Side-chain changes in a minibinder against a DUF1805 domain-containing protein

The target, a DUF1805 domain-containing protein: MMQIDSIEIGGKVYQFFKSDLGNAPLLFIKGSKGYAMCGYLNMETSNKVGDIAVRVMGVKTLDDMLSAKVVEASQEAQKVGINPGDVLRNVIDKL

The starting binder, 86 residues long: GVYEAEVFDFRGFEVLKAYIDADDLESLKGKTVTLRDEDSGEIKTFEVDNVIKEPEDKYSTVYVINMVNEDGGPAALLVVKDDNDD

Predicted structure:
């Protein structure tokens, strides 16, 4: 089952994607400058293409994802001030 | 085998439905795949970076095929394979 929503966080609009894969869904949030992705997706690809990208893990819902700590941040994400250990909700305005 | 698949384009935030014919989904690593968007008929080409294989449940496996669009954008091909479908 796929879910695509527009969500508003801190006055900015983001696009949320969820695909049910069984035990753990694939989750993705797209902002105007970058994106947040779940543990299924590959940070190496995001670094290769020069994207502002962050990866979170152990998440099943949008609220889980926003409350999760960034486990990896791409080189470009680090340049805009996003670092591993940051809580996604607190830095999502930089995506 | 032929699998129903979904391609998620990260930058465009777009999902397309496609079919992929592969004897071994993990063997796609390092290869180029060409997929037809079932809705528009458009042909899109991707280079496969890696394949992540995860148990979905007792009877199925999830394949997440991380790839790069010909235009240089990241994408993922999502396949749920029934473990009994050989």
């Amino acid at each position: 089952m796929m879910q695509i929503d527009s969500i508003e966080i801190g006055g900015k609009v983001y696009q949320f994607f969820k695909s049910d894969l069984g035990n753990a869904p694939l989750l993705f949030i797209k902002g105007s400058k970058g994106y947040a992705m779940c543990g299924y997706l590959n940070m190496e690809t995001s670094n290769k293409v020069g994207d502002i990208a962050v990866r979170v893990m152990g998440v099943k819902t949008l609220d889980d994802m926003l409350s999760a700590k960034v486990v990896e941040a791409s080189q470009e994400a680090q340049k805009v001030g996003i670092n591993p250990g940051d809580v996604l909700r607190n830095v999502i305005d930089k995506l | 085998g032929v699998y129903e698949a979904e391609v998620f384009d990260f930058r465009g935030f777009e999902v397309l439905k496609a079919y992929i014919d592969a004897d071994d989904l993990e063997s796609l690593k390092g290869k180029t795949v060409t997929l037809r968007d079932e809705d528009s008929g458009e042909i899109k080409t991707f280079e496969v970076d890696n394949v992540i294989k995860e148990p979905e449940d007792k009877y199925s496996t999830v394949y997440v095929i991380n790839m790069v669009n010909e235009d240089g954008g990241p994408a993922a091909l999502l396949v749920v394979k029934d473990d009994n479908d050989d």

The target site has a hydrophobic strand surface around Ile4, Phe17, Leu26 and Phe28, loops carrying Leu21 and Tyr40 to Asn42, and a helix bearing Thr45, Lys48 and Val49. The binder meets it mainly through its strands. All structures and binding effects here are computed, and only experiments could confirm them. Each variant is made from and compared with the baseline, the best design so far.

1. Q: Binder Glu56, on strand 4, rests against target Gly22. Is tyrosine in place of Glu56 tolerated without loss of affinity? A: Yes, with predicted affinity about unchanged, so the baseline stays. Tyr56 lies against target Leu21 instead, apparently an even trade.

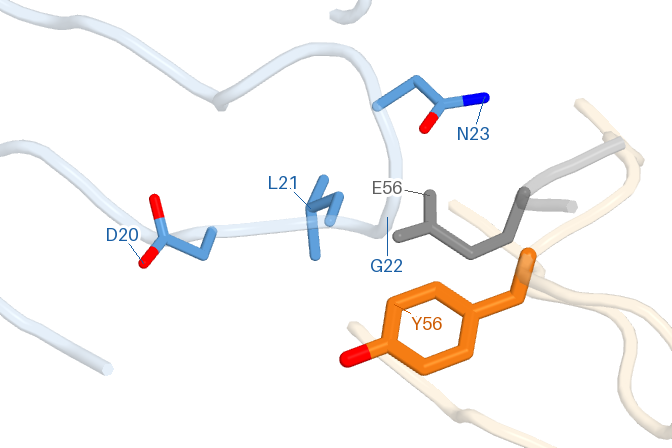
Tyrosine in place of Glu56 near target Leu21 and Gly22, with the old side chain gray, the new one orange and target residues blue. Throughout, dashed lines are the polar contacts of just the one model drawn; the discussion ignores those that don't recur across predictions.

2. Q: Binder Asp9, on strand 1, has no lasting contact with the target. Does the variant with phenylalanine in place of Asp9 bind more tightly than the baseline? A: Yes, it is predicted to bind more tightly, and the change is kept. Phe9 makes no lasting contact either, although binder Arg11 now packs against its salt-bridge partner, target Asp51. Any benefit is probably indirect.

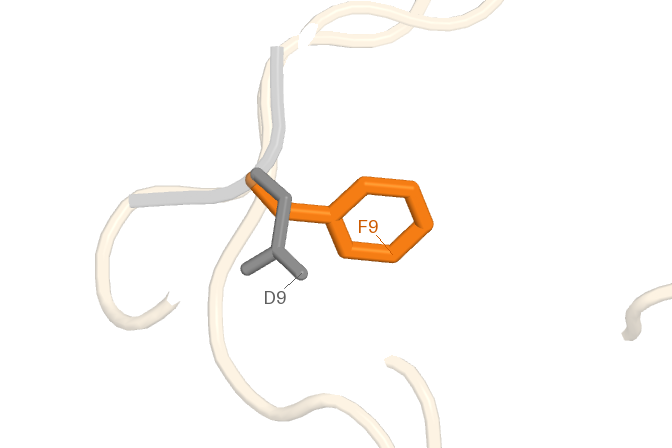
Phenylalanine in place of Asp9, with no target residue close enough to draw.

3. Q: Binder Phe8, on strand 1, sits against target Phe17 and Phe28, while binder Glu47, on strand 4, grazes target Lys48. True or false: asparagine in place of Phe8, with tyrosine in place of Glu47, makes a weaker binder. A: True, it is predicted to be far weaker, and both changes are dropped. No reliable bound arrangement emerges. Lost aromatic packing is a plausible cause, but this variant cannot separate the two changes.

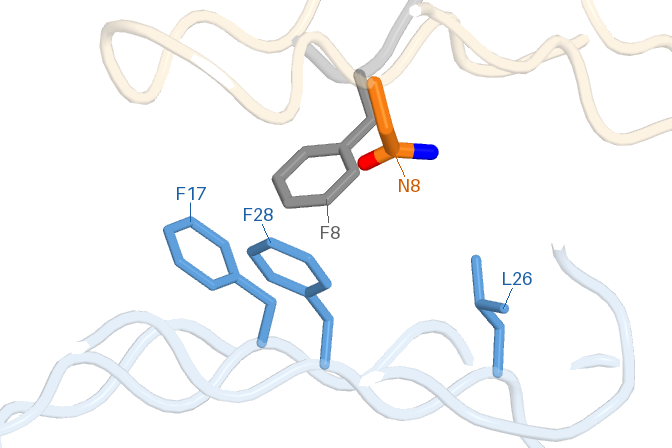
Asparagine in place of Phe8, near target Phe17, Leu26 and Phe28.

4. Q: Binder Phe13, on strand 2, nestles among target Ile4, Gln15, Phe16, Phe17, Phe28 and Lys30. Does tryptophan in place of Phe13 compromise binding relative to the baseline? A: Yes, it severely compromises predicted binding, so Phe13 stays. The binder cannot be placed on the target with confidence, perhaps because the larger ring does not fit this pocket.

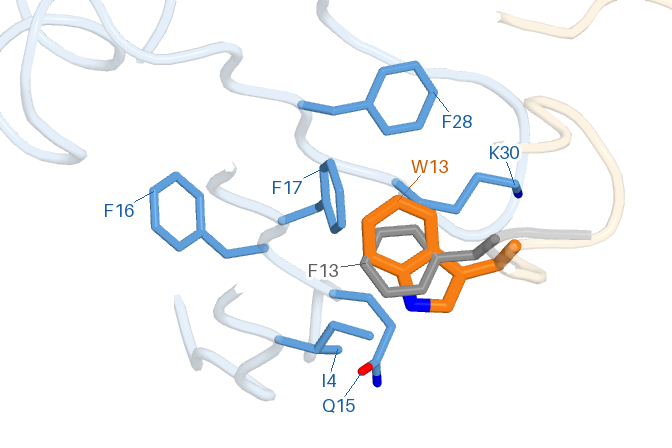
Tryptophan in place of Phe13, near target Ile4, Phe17 and Phe28.

5. Q: On binder strand 4, Glu54 packs against and hydrogen-bonds to target Tyr40, and binder Glu56 touches target Gly22. Would you expect glutamine in place of Glu54, with tyrosine in place of Glu56, to hold the target more firmly? A: Yes, more firmly in the model, and both changes join the baseline. Gln54 keeps the Tyr40 contacts and adds a hydrogen bond to the backbone of target Leu21, while Tyr56 covers target Leu21 and Gly22. Glutamine's amide can donate a hydrogen bond, which a carboxylate cannot. Since Tyr56 alone is neutral in variant 1, the gain likely comes from Gln54 or from the pairing.

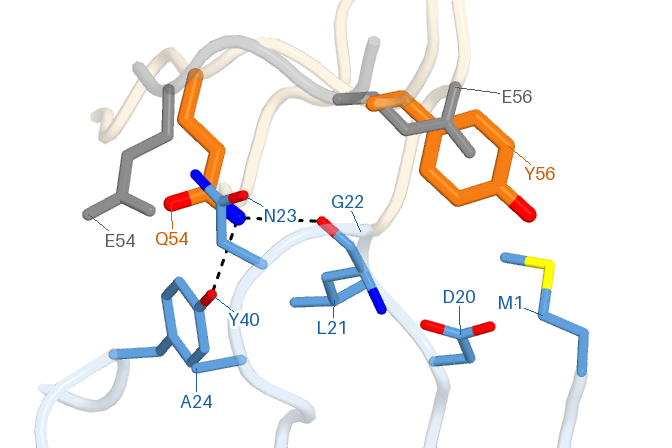
Glutamine in place of Glu54 and tyrosine in place of Glu56, near target Leu21, Gly22 and Tyr40.

6. Q: Binder Glu6, on strand 1, leans on target Met2, and binder Ala76, on strand 6, just reaches target Leu41. Are leucine in place of Glu6 and aspartate in place of Ala76 tolerated together? A: No, much predicted affinity is lost, and neither is kept. The binder docks differently, with Leu6 against target Ser19, Leu21 and Leu26, and Asp76 brushing target Thr45. Leucine may favor another hydrophobic patch, or a charge may be unwelcome near Leu41; either change could be responsible.

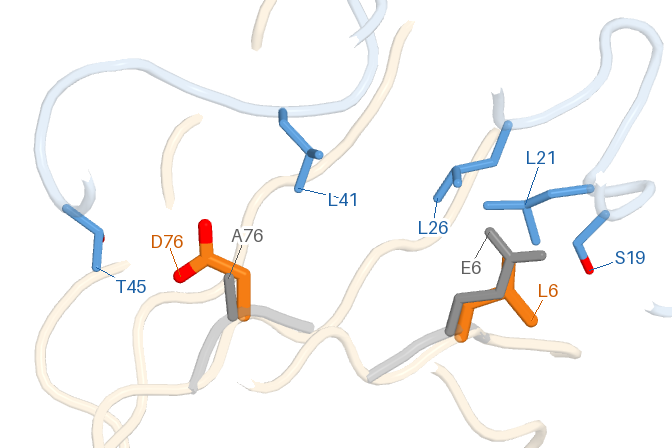
Leucine in place of Glu6 and aspartate in place of Ala76, near target Leu21, Leu26, Leu41 and Thr45, with the baseline overlaid on the variant.

7. Q: Binder Pro55, on strand 4, has only glancing contact with target Leu21. Does the variant with alanine in place of Pro55 bind more tightly than the baseline? A: No, predicted binding is essentially unchanged, and Pro55 stays. Ala55 is just as peripheral, suggesting that the proline ring contributes little to the interface.

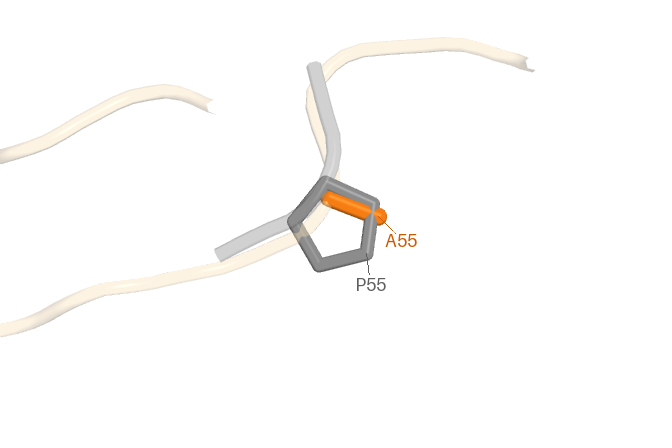
Alanine in place of Pro55, with no target residue close enough to draw.

8. Q: In the current baseline, binder Phe13 still contacts target Ile4, Gln15, Phe16, Phe17, Phe28 and Lys30. True or false: tryptophan in place of Phe13 weakens this binder. A: True, its computed binding is far weaker, and the change is discarded. Trp13 retains only target Gln15 and Phe17, and binder Val15 loses its hold on Phe17. The pocket seems to select for shape as well as aromatic character.

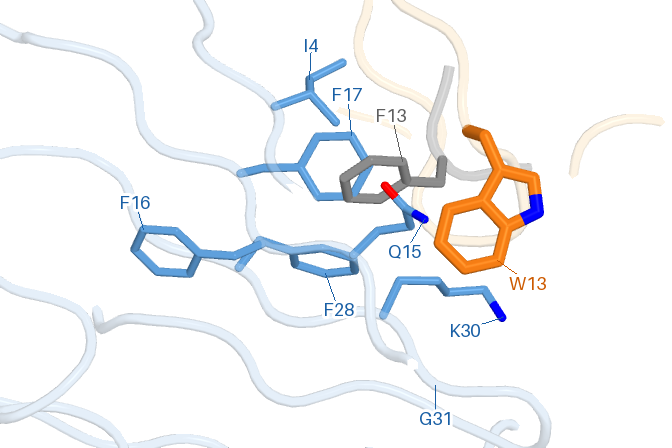
Tryptophan in place of Phe13, near target Gln15, Phe17, Phe28 and Lys30.

9. Q: Binder Pro74, on strand 6, sits against Thr45 and Val49 of the target helix. Does leucine in place of Pro74 compromise binding? A: Yes, predicted binding suffers greatly, so Pro74 remains. With no dependable model of the complex, the reason is uncertain: leucine may crowd the helix, or the binder may need proline's rigid backbone.

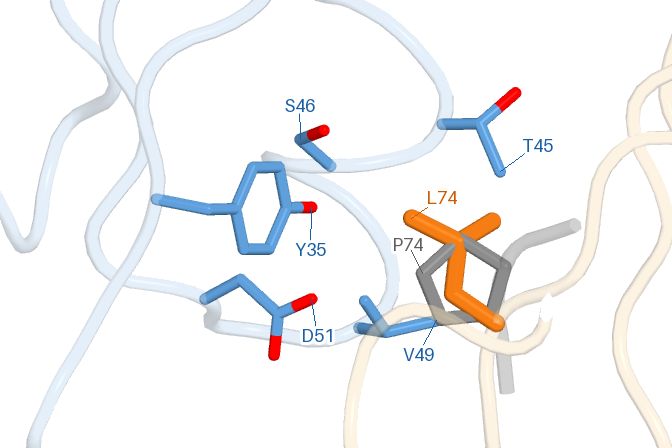
Leucine in place of Pro74, near target Thr45, Ser46 and Val49.

10. Q: Binder Phe10 reaches from a loop to target Phe28, Tyr35 and Leu41. In your view, does isoleucine in place of Phe10 leave the target bound more firmly? A: No, less firmly by prediction, and the baseline stands. Ile10 keeps Phe28 and Tyr35 but misses Leu41, and binder Val68 loses contact with target Thr45. The smaller, branched side chain probably cannot span the same patch.

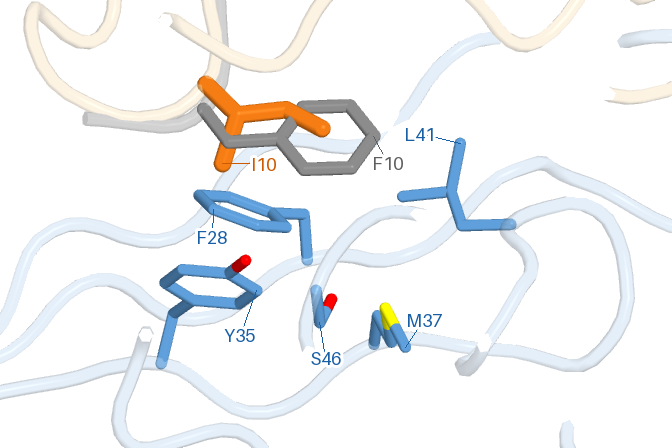
Isoleucine in place of Phe10, near target Phe28, Tyr35 and Leu41.

11. Q: Binder Val80, on strand 6, makes no consistent target contact. Is phenylalanine in place of Val80 tolerated without loss of affinity? A: Yes, and predicted affinity even improves, so Phe80 is carried forward. It reaches target Leu21, and binder Tyr56 gains contact with target Asp20. Binder Asp49 trades its hydrogen bond to target Thr45 for packing. The ring likely bridges a gap that valine leaves open.

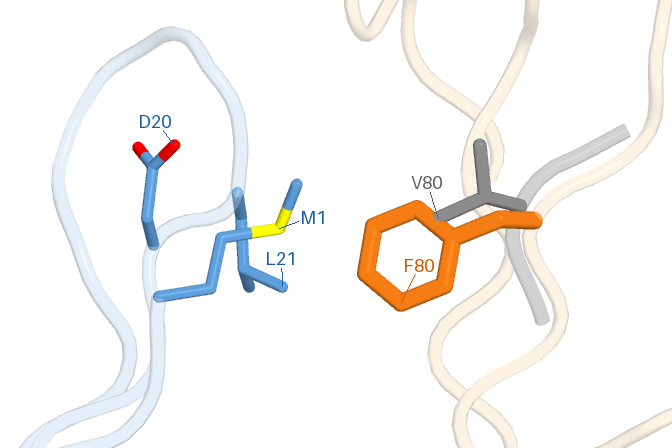
Phenylalanine in place of Val80, near target Met1, Asp20 and Leu21.

12. Q: Binder Phe8 packs against target Phe17 and Phe28. Does the variant with leucine in place of Phe8 bind more tightly than the baseline? A: No, modelled binding is much weaker, and Phe8 stays. Leu8 touches target Met2 instead of either ring. Binder Asn66 loses its hydrogen bond to the target Asn42 backbone, and binder Pro74 leaves target Thr45. New contacts from binder Val15 to target Ile4 and binder Asp49 to target Thr45 do not compensate. Hydrophobicity alone appears insufficient here.

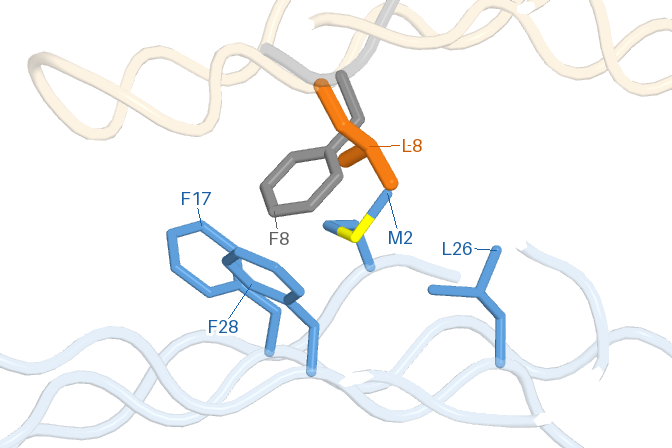
Leucine in place of Phe8, near target Met2, Phe17 and Phe28.

13. Q: Binder Gly72 lies in a loop, without persistent target contact. True or false: leucine in place of Gly72 makes a weaker binder. A: False, it is predicted to be stronger and becomes the baseline. Leu72 does not steadily engage the target either, so the contacts leave this gain unexplained.

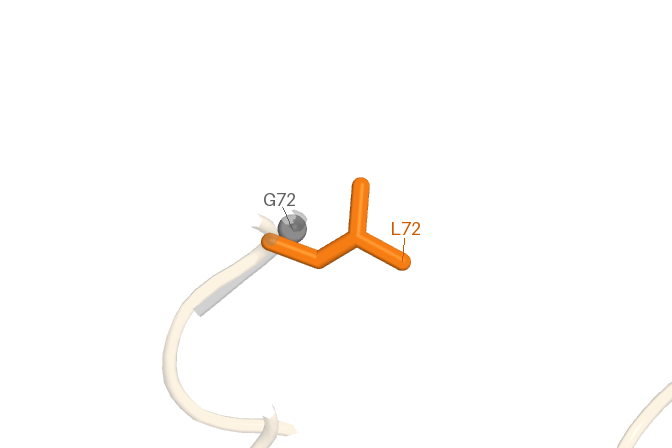
Leucine in place of Gly72, with no target residue close enough to draw.

14. Q: Binder Phe13 occupies the pocket lined by target Ile4, Phe17, Phe28 and their neighbors. Does asparagine in place of Phe13 compromise binding relative to the baseline? A: Yes, predicted binding weakens, and the change is dropped. Asn13 only skims target Ile4, Gln15, Phe17 and Lys30. Contacts rearrange around target Met1 and Met2, binder Glu47 loses a salt bridge to target Lys48, and binder Asp49 loses a hydrogen bond to target Asn42. A small polar side chain probably leaves the pocket underfilled.

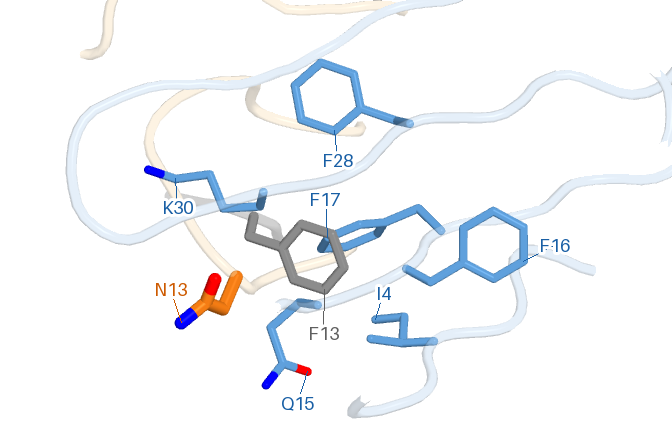
Asparagine in place of Phe13, near target Ile4, Gln15, Phe17 and Lys30.

15. Q: Binder Asn66, on strand 5, hydrogen-bonds to the target backbone at Tyr40 and Asn42 and lies against target Leu41 and Asn42. Do you think threonine in place of Asn66 holds the target more firmly? A: No, far less firmly in the model, so Asn66 is retained. Thr66 keeps only the Leu41 contact. Binder Phe80 loses target Leu21, and binder Asp49 shifts its packing from target Thr45 to Asn42. Threonine's shorter side chain presumably cannot reproduce the amide's hydrogen bonds.

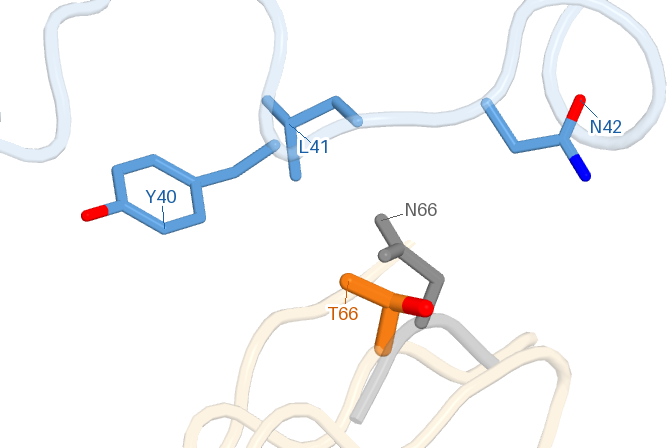
Threonine in place of Asn66, near target Tyr40, Leu41 and Asn42.

16. Q: Binder Asp49, on strand 4, hydrogen-bonds to target Asn42, touches target Thr45 and sits near the like charge of target Glu44. Is tyrosine in place of Asp49 tolerated without loss of affinity? A: No, predicted affinity falls steeply, and Asp49 stays. The variant has no well-defined binding position. Added bulk and a lost hydrogen bond may outweigh any relief of charge repulsion.

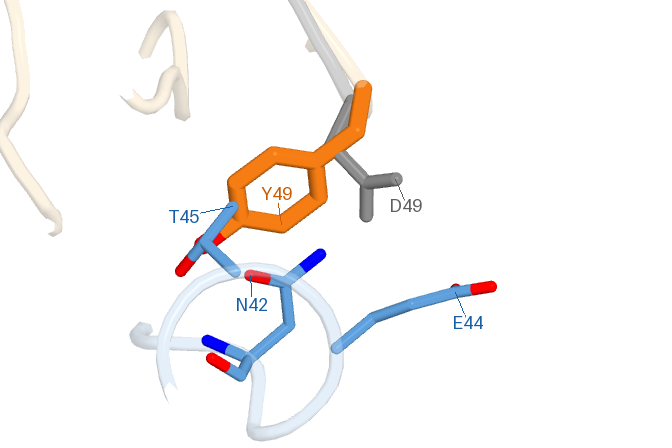
Tyrosine in place of Asp49, overlaid on the baseline complex near target Asn42, Glu44 and Thr45.

The best design overall is variant 13, which carries Phe9, Gln54, Tyr56, Leu72 and Phe80. It is predicted to bind far better than the starting design, and its interface is modelled with confidence.

Its sequence: GVYEAEVFFFRGFEVLKAYIDADDLESLKGKTVTLRDEDSGEIKTFEVDNVIKQPYDKYSTVYVINMVNEDLGPAALLVFKDDNDD

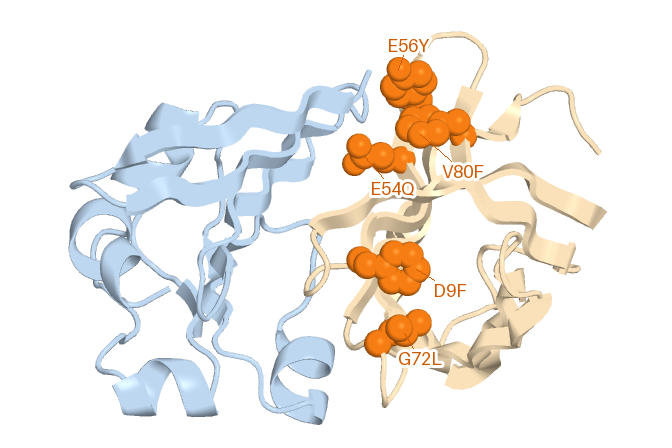
The whole final complex, with the target pale blue, the binder pale orange and the side chains that differ from the start as orange spheres.

Against this target, the predictions favor phenylalanine at binder positions 8, 10 and 13, clustered around target Phe28. They also favor compact polar side chains, binder Asn66 and Asp49, hydrogen-bonding to the target's Tyr40 to Asn42 loop, and binder Pro74 against the helix. Around target Leu21, they reward an aromatic ring at binder position 80 and the pairing of binder Gln54 with Tyr56. Binder Phe9 and Leu72 help without steady contacts of their own. The predictions argue against smaller side chains at 8, 10 or 13, bulkier ones at 13, 49 or 74, giving up the amide at 66, and combining Leu6 with Asp76.